# Shaping an antibody against Arabidopsis DJ1C

A phenylalanine sits beside a tryptophan on a helix of the target, protein DJ-1 homolog C (DJ1C) from Arabidopsis thaliana, with arginine- and lysine-bearing loops nearby.

Target sequence: KKVLVPIGYGTEEIEAVVLVDVLRRAGADVTVASVEQKLEVEGSSGTRLLADVLISKCADQVYDLVALPGGMPGAVRLRDCEILEKIMKRQAEDKRLYGAISMAPAITLLPWGLLTRKRTTGHPAFFGKLPTFWAVKTNIQISGELTTSRGPGTSFQFALSLAEQLF

Starting antibody Fv: VH: EVQLVQSGAEVKKPGASVKVSCKASGYTFTDYYIHWVRQAPGQGLEWIGGINPDSGYTTYRRKFQGRVTMTADTSTSTVYMELSSLRSEDTAVYYCARDYYEGFDYWGQGTLVTVSS VL: DVQVTQSPSSLSASVGDRVTITCRSSQSLVYSEGNTYLSWYLHKPGKAPQLLIYEVSNRFSGVPDRFSGSGSGTDFTLTISSLQPEDFATYYCMQSTYFPYTFGQGTKVEIK

This is the structural model for those sequences.
Amino acid sequence: KKVLVPIGYGTEEIEAVVLVDVLRRAGADVTVASVEQKLEVEGSSGTRLLADVLISKCADQVYDLVALPGGMPGAVRLRDCEILEKIMKRQAEDKRLYGAISMAPAITLLPWGLLTRKRTTGHPAFFGKLPTFWAVKTNIQISGELTTSRGPGTSFQFALSLAEQLF
Amino acid sequence: EVQLVQSGAEVKKPGASVKVSCKASGYTFTDYYIHWVRQAPGQGLEWIGGINPDSGYTTYRRKFQGRVTMTADTSTSTVYMELSSLRSEDTAVYYCARDYYEGFDYWGQGTLVTVSS
Amino acid sequence: DVQVTQSPSSLSASVGDRVTITCRSSQSLVYSEGNTYLSWYLHKPGKAPQLLIYEVSNRFSGVPDRFSGSGSGTDFTLTISSLQPEDFATYYCMQSTYFPYTFGQGTKVEIK
Repeated sequence: KKVLVPIGYGTEEIEAVVLVDVLRRAGADVTVASVEQKLEVEGSSGTRLLADVLISKCADQVYDLVALPGGMPGAVRLRDCEILEKIMKRQAEDKRLYGAISMAPAITLLPWGLLTRKRTTGHPAFFGKLPTFWAVKTNIQISGELTTSRGPGTSFQFALSLAEQLF
Repeated sequence: EVQLVQSGAEVKKPGASVKVSCKASGYTFTDYYIHWVRQAPGQGLEWIGGINPDSGYTTYRRKFQGRVTMTADTSTSTVYMELSSLRSEDTAVYYCARDYYEGFDYWGQGTLVTVSS
Repeated sequence: DVQVTQSPSSLSASVGDRVTITCRSSQSLVYSEGNTYLSWYLHKPGKAPQLLIYEVSNRFSGVPDRFSGSGSGTDFTLTISSLQPEDFATYYCMQSTYFPYTFGQGTKVEIK
């Protein structure tokens, strides 16, 4: 099972690392991709993360799962990556799994139009920005091919849910 | 104390429109969704649709799509429901209700809309 | 659309009786990994509906403990353990797991 975890400047370290660690331990082939110009990115709390590849190497790959960590400005950096937007829109169109935690649902997925008619949870500070009656307060929310979660404190639950759905 | 206070009864002719207001107080207006539910004489409760007052996003039951518009005014903590092209079967008591996953916990007092020729 | 059907449509009962009302949905109301958004309302003529039970079995604040809810999947029950004079009303279940939200047709509880 192939998984993409994109990261950028200001990505939330707990959310990113837990995703990668849990999914790799479950047996997934996880690629960590930088949306920046270099492999090393600084997370939202100052931790230096080293990606496996630049996102440009992922443009034509097919993933069984694409999972987005949150963080500020990390979620904005992901939102503004045109290659990642194309990957995610293709993921959703083909009804393949994708996920977003914390700020990513409201900041990254919403502008891409990927929350339309999807029951969604997210970071408490951005909860009011989620689409109307599809916003929920559960720790994990699965809505078809989309899985969302609330923040660093739910990162393990999020990653485990995605692993279960993959296998 | 949570309160939802609705505008008064309306009498309309077929083909007209009605706009019912629902003023919220006692809580943070943008933290909760507002739904509209009606009850025609001798009938049960019917969900019409709802609005997220923070974002302005709406969802409507299909039979009302194209005839109903819900809006929110955060400066006055008021939600509006406008129903156009009225028919006699739209005669009902219209309720607004607050929702935050616990069901519809607080309701307005209801607004009777009568559509008669 | 999810259809929700109540049984019975009406019943006659005396103060002190145990009353049971059922609600059946046309498909499972379990959303994803657990949440079931089924609620029960009490409605008296001339008044707004009142929330009794949310998420199958949780009693709303201020609701007497003689009211209880149970069930799972497609079958749900509201129970009033000892009917009181103020409980003569029409009761509705509502599913809010899927849009459009739908109510049962109502169960009128009348004095015998």

Every structure and outcome here was predicted by a model, and none was verified by experiment. Antibody residues are marked HC (heavy chain) or LC (light chain) and numbered sequentially along each chain; unmarked residues belong to the target. Each mutant was compared with its parent, the best design up to that point.

## The light-chain loops and their heavy-chain neighbors

The first mutant carried LC S96Y in CDR-L3. The starting design had no reliable pose, so none of its residues had assignable contacts. Predicted binding was unchanged and stayed poor.

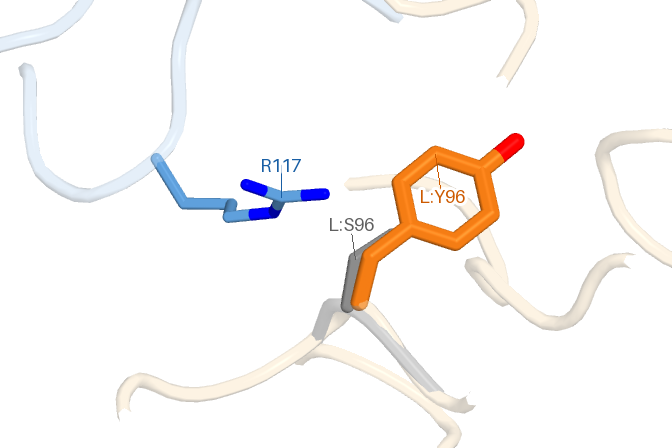
LC S96Y is shown near Arg117, with the old binder laid onto the new pose, the old side chain gray, the new one orange and the target blue. Here and below, any dashes link polar atoms that lie close in one sampled model; the text counts only contacts that most of the models share.

HC Y101W in CDR-H3 and LC Y101L in CDR-L3 replaced two tyrosines. The calculation rated this mutant as poorly as the parent, and its placement remained uncertain.

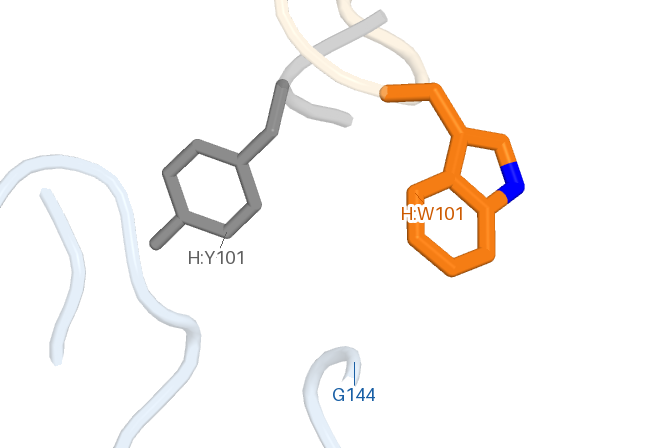
HC Y101W is shown near Gly144, with the old binder overlaid on the new pose.

HC S55T added a methyl group in CDR-H2, while LC E33T removed a charge from CDR-L1. Computed binding stayed just as low, again without a settled pose.

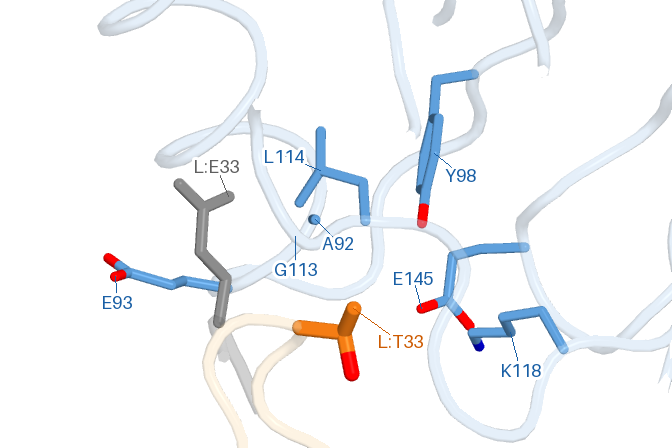
LC E33T is shown near Ala92, Leu114, Lys118 and Glu145, with the old binder overlaid on the new pose.

LC E33T was next paired with HC T59I in CDR-H2. Predicted affinity was no higher, and no contacts could be trusted.

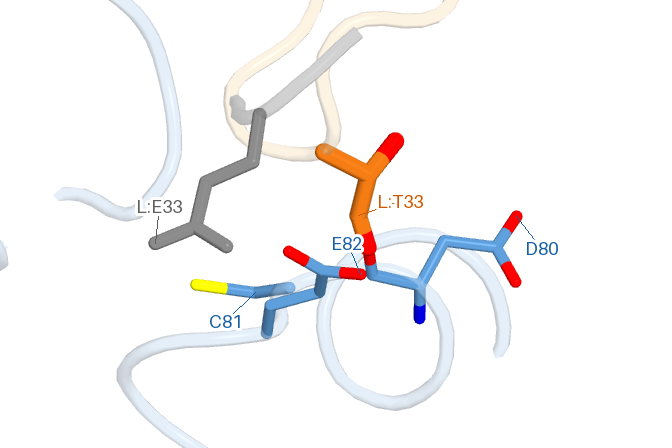
LC E33T is shown near Asp80, Cys81 and Glu82, with the old binder overlaid on the new pose.

Another mutant combined LC Y31D in CDR-L1 with LC S96Y. Predicted binding improved, a defined pose emerged, and this became the parent. The backbone of LC Tyr96 hydrogen-bonded to Arg117, whereas LC Asp31 made no lasting contact. Since LC S96Y alone had not helped, LC Y31D evidently mattered, alone or in combination. An acid may suit this basic surface, but direct contacts did not explain its effect.

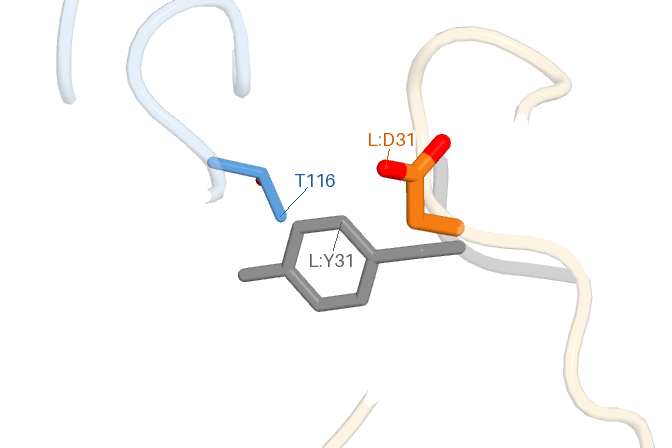
LC Y31D is shown near Thr116, with the old binder overlaid on the new pose.

## CDR-H2 and the Phe133 helix

HC Y57N replaced a tyrosine that lay against Thr132 and Phe133. Computed binding went down, and the pose became uncertain. This parent probably relied on the ring to steady it against the helix.

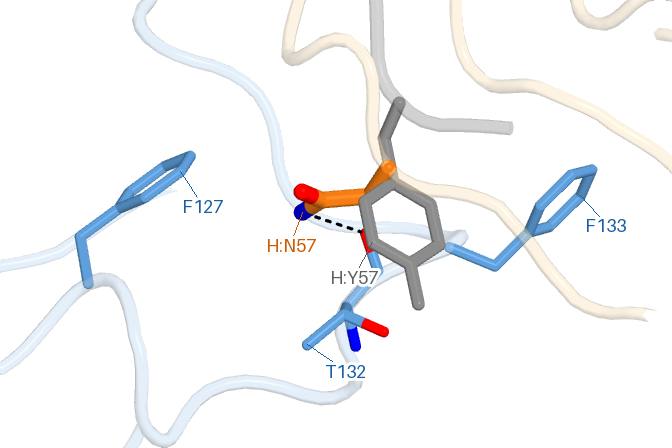
HC Y57N is shown with Phe127, Thr132 and Phe133.

HC Y57N then returned with HC T59V, at a threonine that also touched Phe133. Predicted binding was essentially unchanged, and the parent was kept. HC Asn57 rested on Thr132 and hydrogen-bonded to its backbone, while HC Val59 stayed against Phe133. Valine apparently offset the loss of tyrosine, perhaps because a methyl suits a phenyl ring better than a hydroxyl does, although contacts also shifted elsewhere.

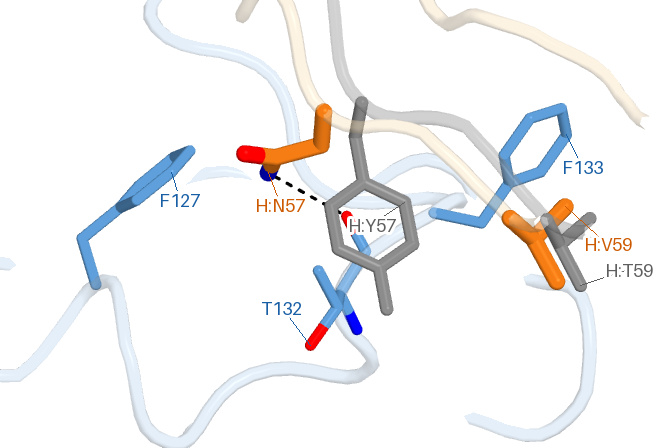
HC Y57N and HC T59V are shown with Phe127, Thr132 and Phe133.

The next mutant joined HC S55T, HC T59V and LC E33T. In the parent, HC Ser55 grazed Thr132 and Ala135, HC Thr59 touched Phe133, and LC Glu33 sat near the similarly charged Glu145. Predicted affinity was higher, and all three were carried forward. HC Thr55 now met Phe127, HC Val59 lay against Phe133, and LC Thr33 contacted Leu114 and Lys118. Relief of charge repulsion and better nonpolar packing plausibly outweighed a lost salt bridge between HC Asp31 and Arg119, though no substitution could be credited individually. The two new threonines had not rescued the starting design, so any benefit from them depended on context.

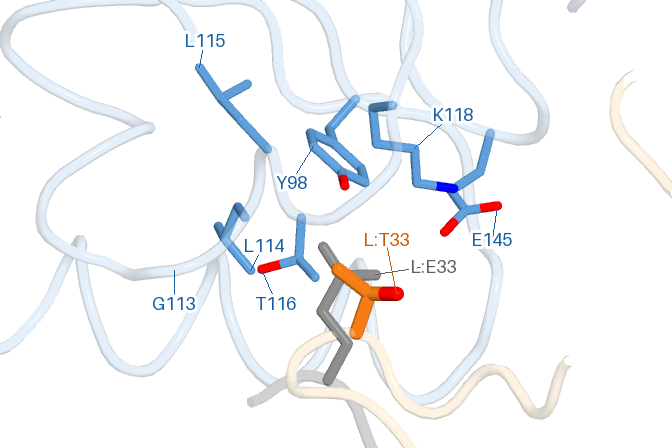
LC E33T is shown with neighbors including Leu114, Lys118 and Glu145.

HC D31Y in CDR-H1 came with HC D54F, T55L and Y57M in CDR-H2. The backbone of HC Asp31 had hydrogen-bonded to Arg119, and HC Asp54 had touched Val136 and bonded to the Lys137 backbone. HC Thr55 had contacted Phe127, and HC Tyr57 both Thr132 and Phe133. The calculation strongly disfavored this mutant, which had no dependable pose. Bulky hydrophobic groups may have crowded the loop and removed a polar anchor, but their separate effects were unresolved.

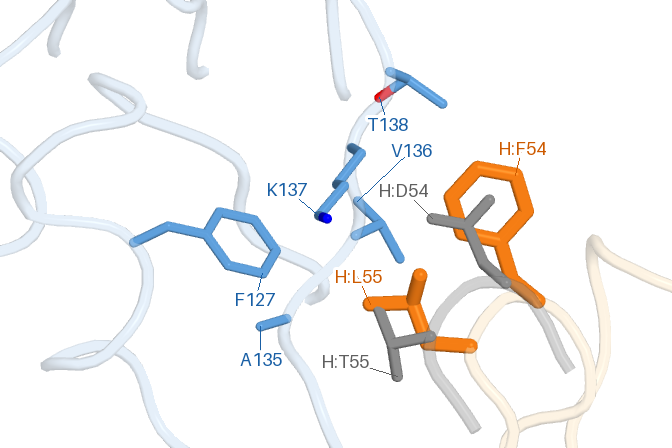
HC T55L and HC D54F are shown with Phe127, Ala135, Val136, Lys137 and Thr138.

## The aromatic patch and the Lys95 edge

HC H35M, HC Y101W and LC F99I were introduced together. HC His35 in CDR-H1 had pressed against Phe133, LC Phe99 in CDR-L3 against Phe133 and Trp134, and HC Tyr101 had only brushed Arg117. Computed binding fell sharply, and the antibody could no longer be placed with confidence. Removing two rings from the aromatic patch was a likely cause, although the larger tryptophan may also have interfered.

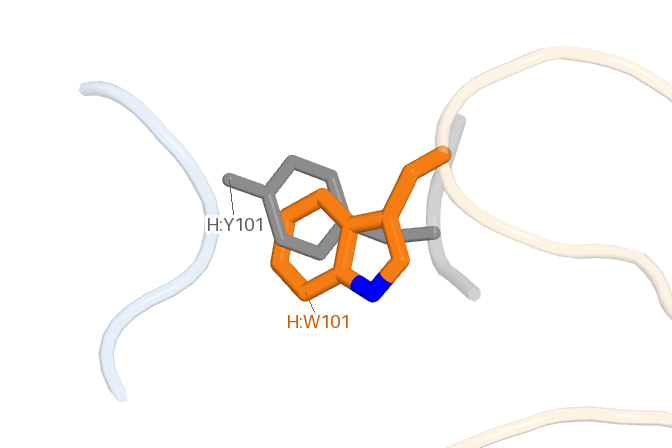
HC Y101W is shown with no target residue close enough to be drawn.

HC Y57N was then combined with LC N35D, T97I and Y98Q. HC Tyr57 had covered Thr132 and Phe133, and LC Asn35 in CDR-L1 had hydrogen-bonded to Lys95. In CDR-L3, LC Thr97 had skimmed Arg117 and LC Tyr98 had lacked a consistent partner. The calculation favored this mutant, making it the parent.

LC Asp35 formed a salt bridge with Lys95, and HC Asn57 again bonded to the Thr132 backbone, with HC Val59 already in place. LC Ile97 scarcely reached Thr116, and LC Gln98 found no regular partner. Nearby, LC Ser32 moved its hydrogen bonding to the Trp112 backbone. Turning a neutral hydrogen bond into a charge pair was a plausible source of the gain, but it was not tested alone.

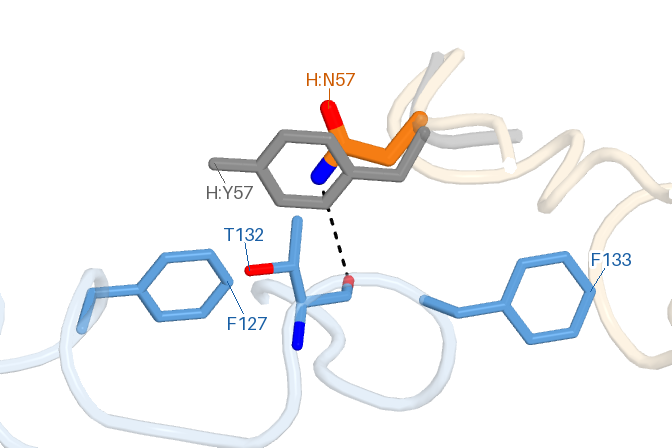
HC Y57N is shown beside Phe127, Thr132 and Phe133.

## CDR-H3, Ser143 and the arginine loop

HC V59I enlarged a residue touching Phe133, while HC Y101T removed a tyrosine that now hydrogen-bonded to Ser143 and the Gly144 backbone. Predicted binding was slightly reduced. HC Ile59 still met Phe133, but HC Thr101 only grazed Arg117. The small cost could have reflected either the lost bonds or a poorer fit of isoleucine.

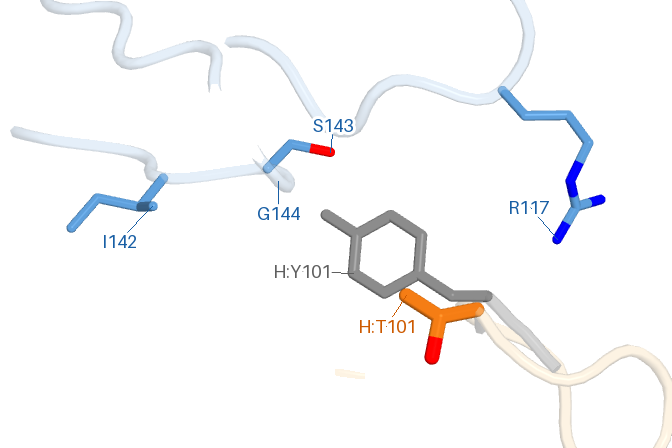
HC Y101T is shown with Arg117, Ile142, Ser143 and Gly144.

HC Y101T was also paired with LC F99W, which enlarged the ring lying on Phe133 and Trp134. Predicted affinity stayed about level, so the parent was retained. LC Trp99 kept both aromatic contacts, HC Thr101 had no stable partner, and HC Tyr100 picked up a hydrogen bond to Ser143. That bond or the larger ring may have compensated for the missing tyrosine.

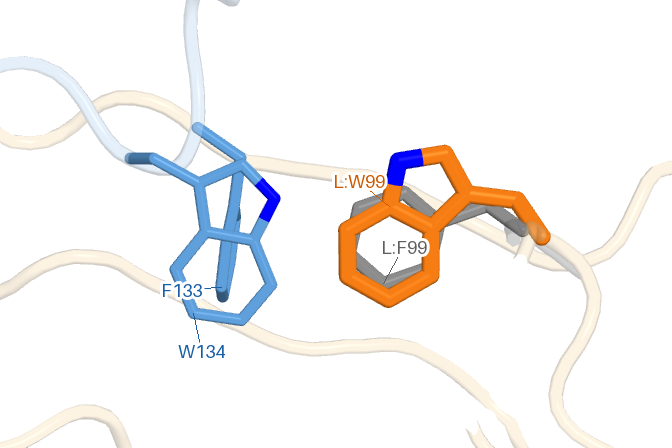
LC F99W is shown with Phe133 and Trp134.

HC Y100F removed only the hydroxyl from a residue that leaned on Arg119 and hydrogen-bonded through its backbone to Arg117. Predicted affinity was far lower. HC Phe100 held no persistent contact, and HC Tyr33 lost its hydrogen bonds to Arg119 and the Trp134 backbone. The hydroxyl may have helped position CDR-H3, but the parent's contacts did not show how.

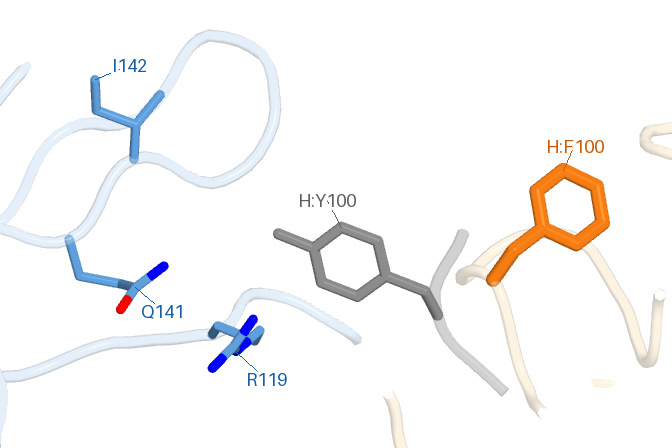
HC Y100F is shown with Arg119, Gln141 and Ile142.

## The interface as a whole

The best design carried HC S55T, Y57N and T59V with LC Y31D, E33T, N35D, S96Y, T97I and Y98Q. Its predicted binding was greatly improved over the start, although confidence in the modelled interface was only moderate.

Final sequence: VH: EVQLVQSGAEVKKPGASVKVSCKASGYTFTDYYIHWVRQAPGQGLEWIGGINPDTGNTVYRRKFQGRVTMTADTSTSTVYMELSSLRSEDTAVYYCARDYYEGFDYWGQGTLVTVSS VL: DVQVTQSPSSLSASVGDRVTITCRSSQSLVDSTGDTYLSWYLHKPGKAPQLLIYEVSNRFSGVPDRFSGSGSGTDFTLTISSLQPEDFATYYCMQYIQFPYTFGQGTKVEIK

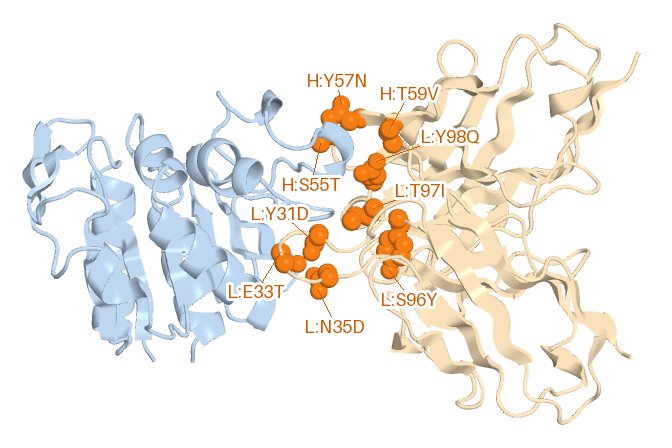
The final complex is shown with the target pale blue, the antibody pale orange and the side chains that differ from the start as orange spheres.

The predictions favored surrounding Phe133 and Trp134 with rings: HC Tyr33, HC His35 and LC Phe99, where tryptophan also appeared acceptable. Beside them, the compact, nonpolar HC Val59 suited Phe133, and HC Asn57 was tolerated only in its company. Short polar side chains at HC Asn52 and HC Asp54 bonded to the neighboring target backbone.

Along the basic loops, the favored design paired HC Asp99 with Arg117 and LC Asp35 with Lys95. It placed LC Asp31 by Thr116, LC Tyr96 on Arg117 and HC Tyr100 on Arg119, while HC Tyr101 appeared more replaceable. The calculations argued against removing the HC Tyr100 hydroxyl and, less directly, against an acid near Glu145, bulky hydrophobic replacements in CDR-H2, and stripping several rings from around Phe133 at once.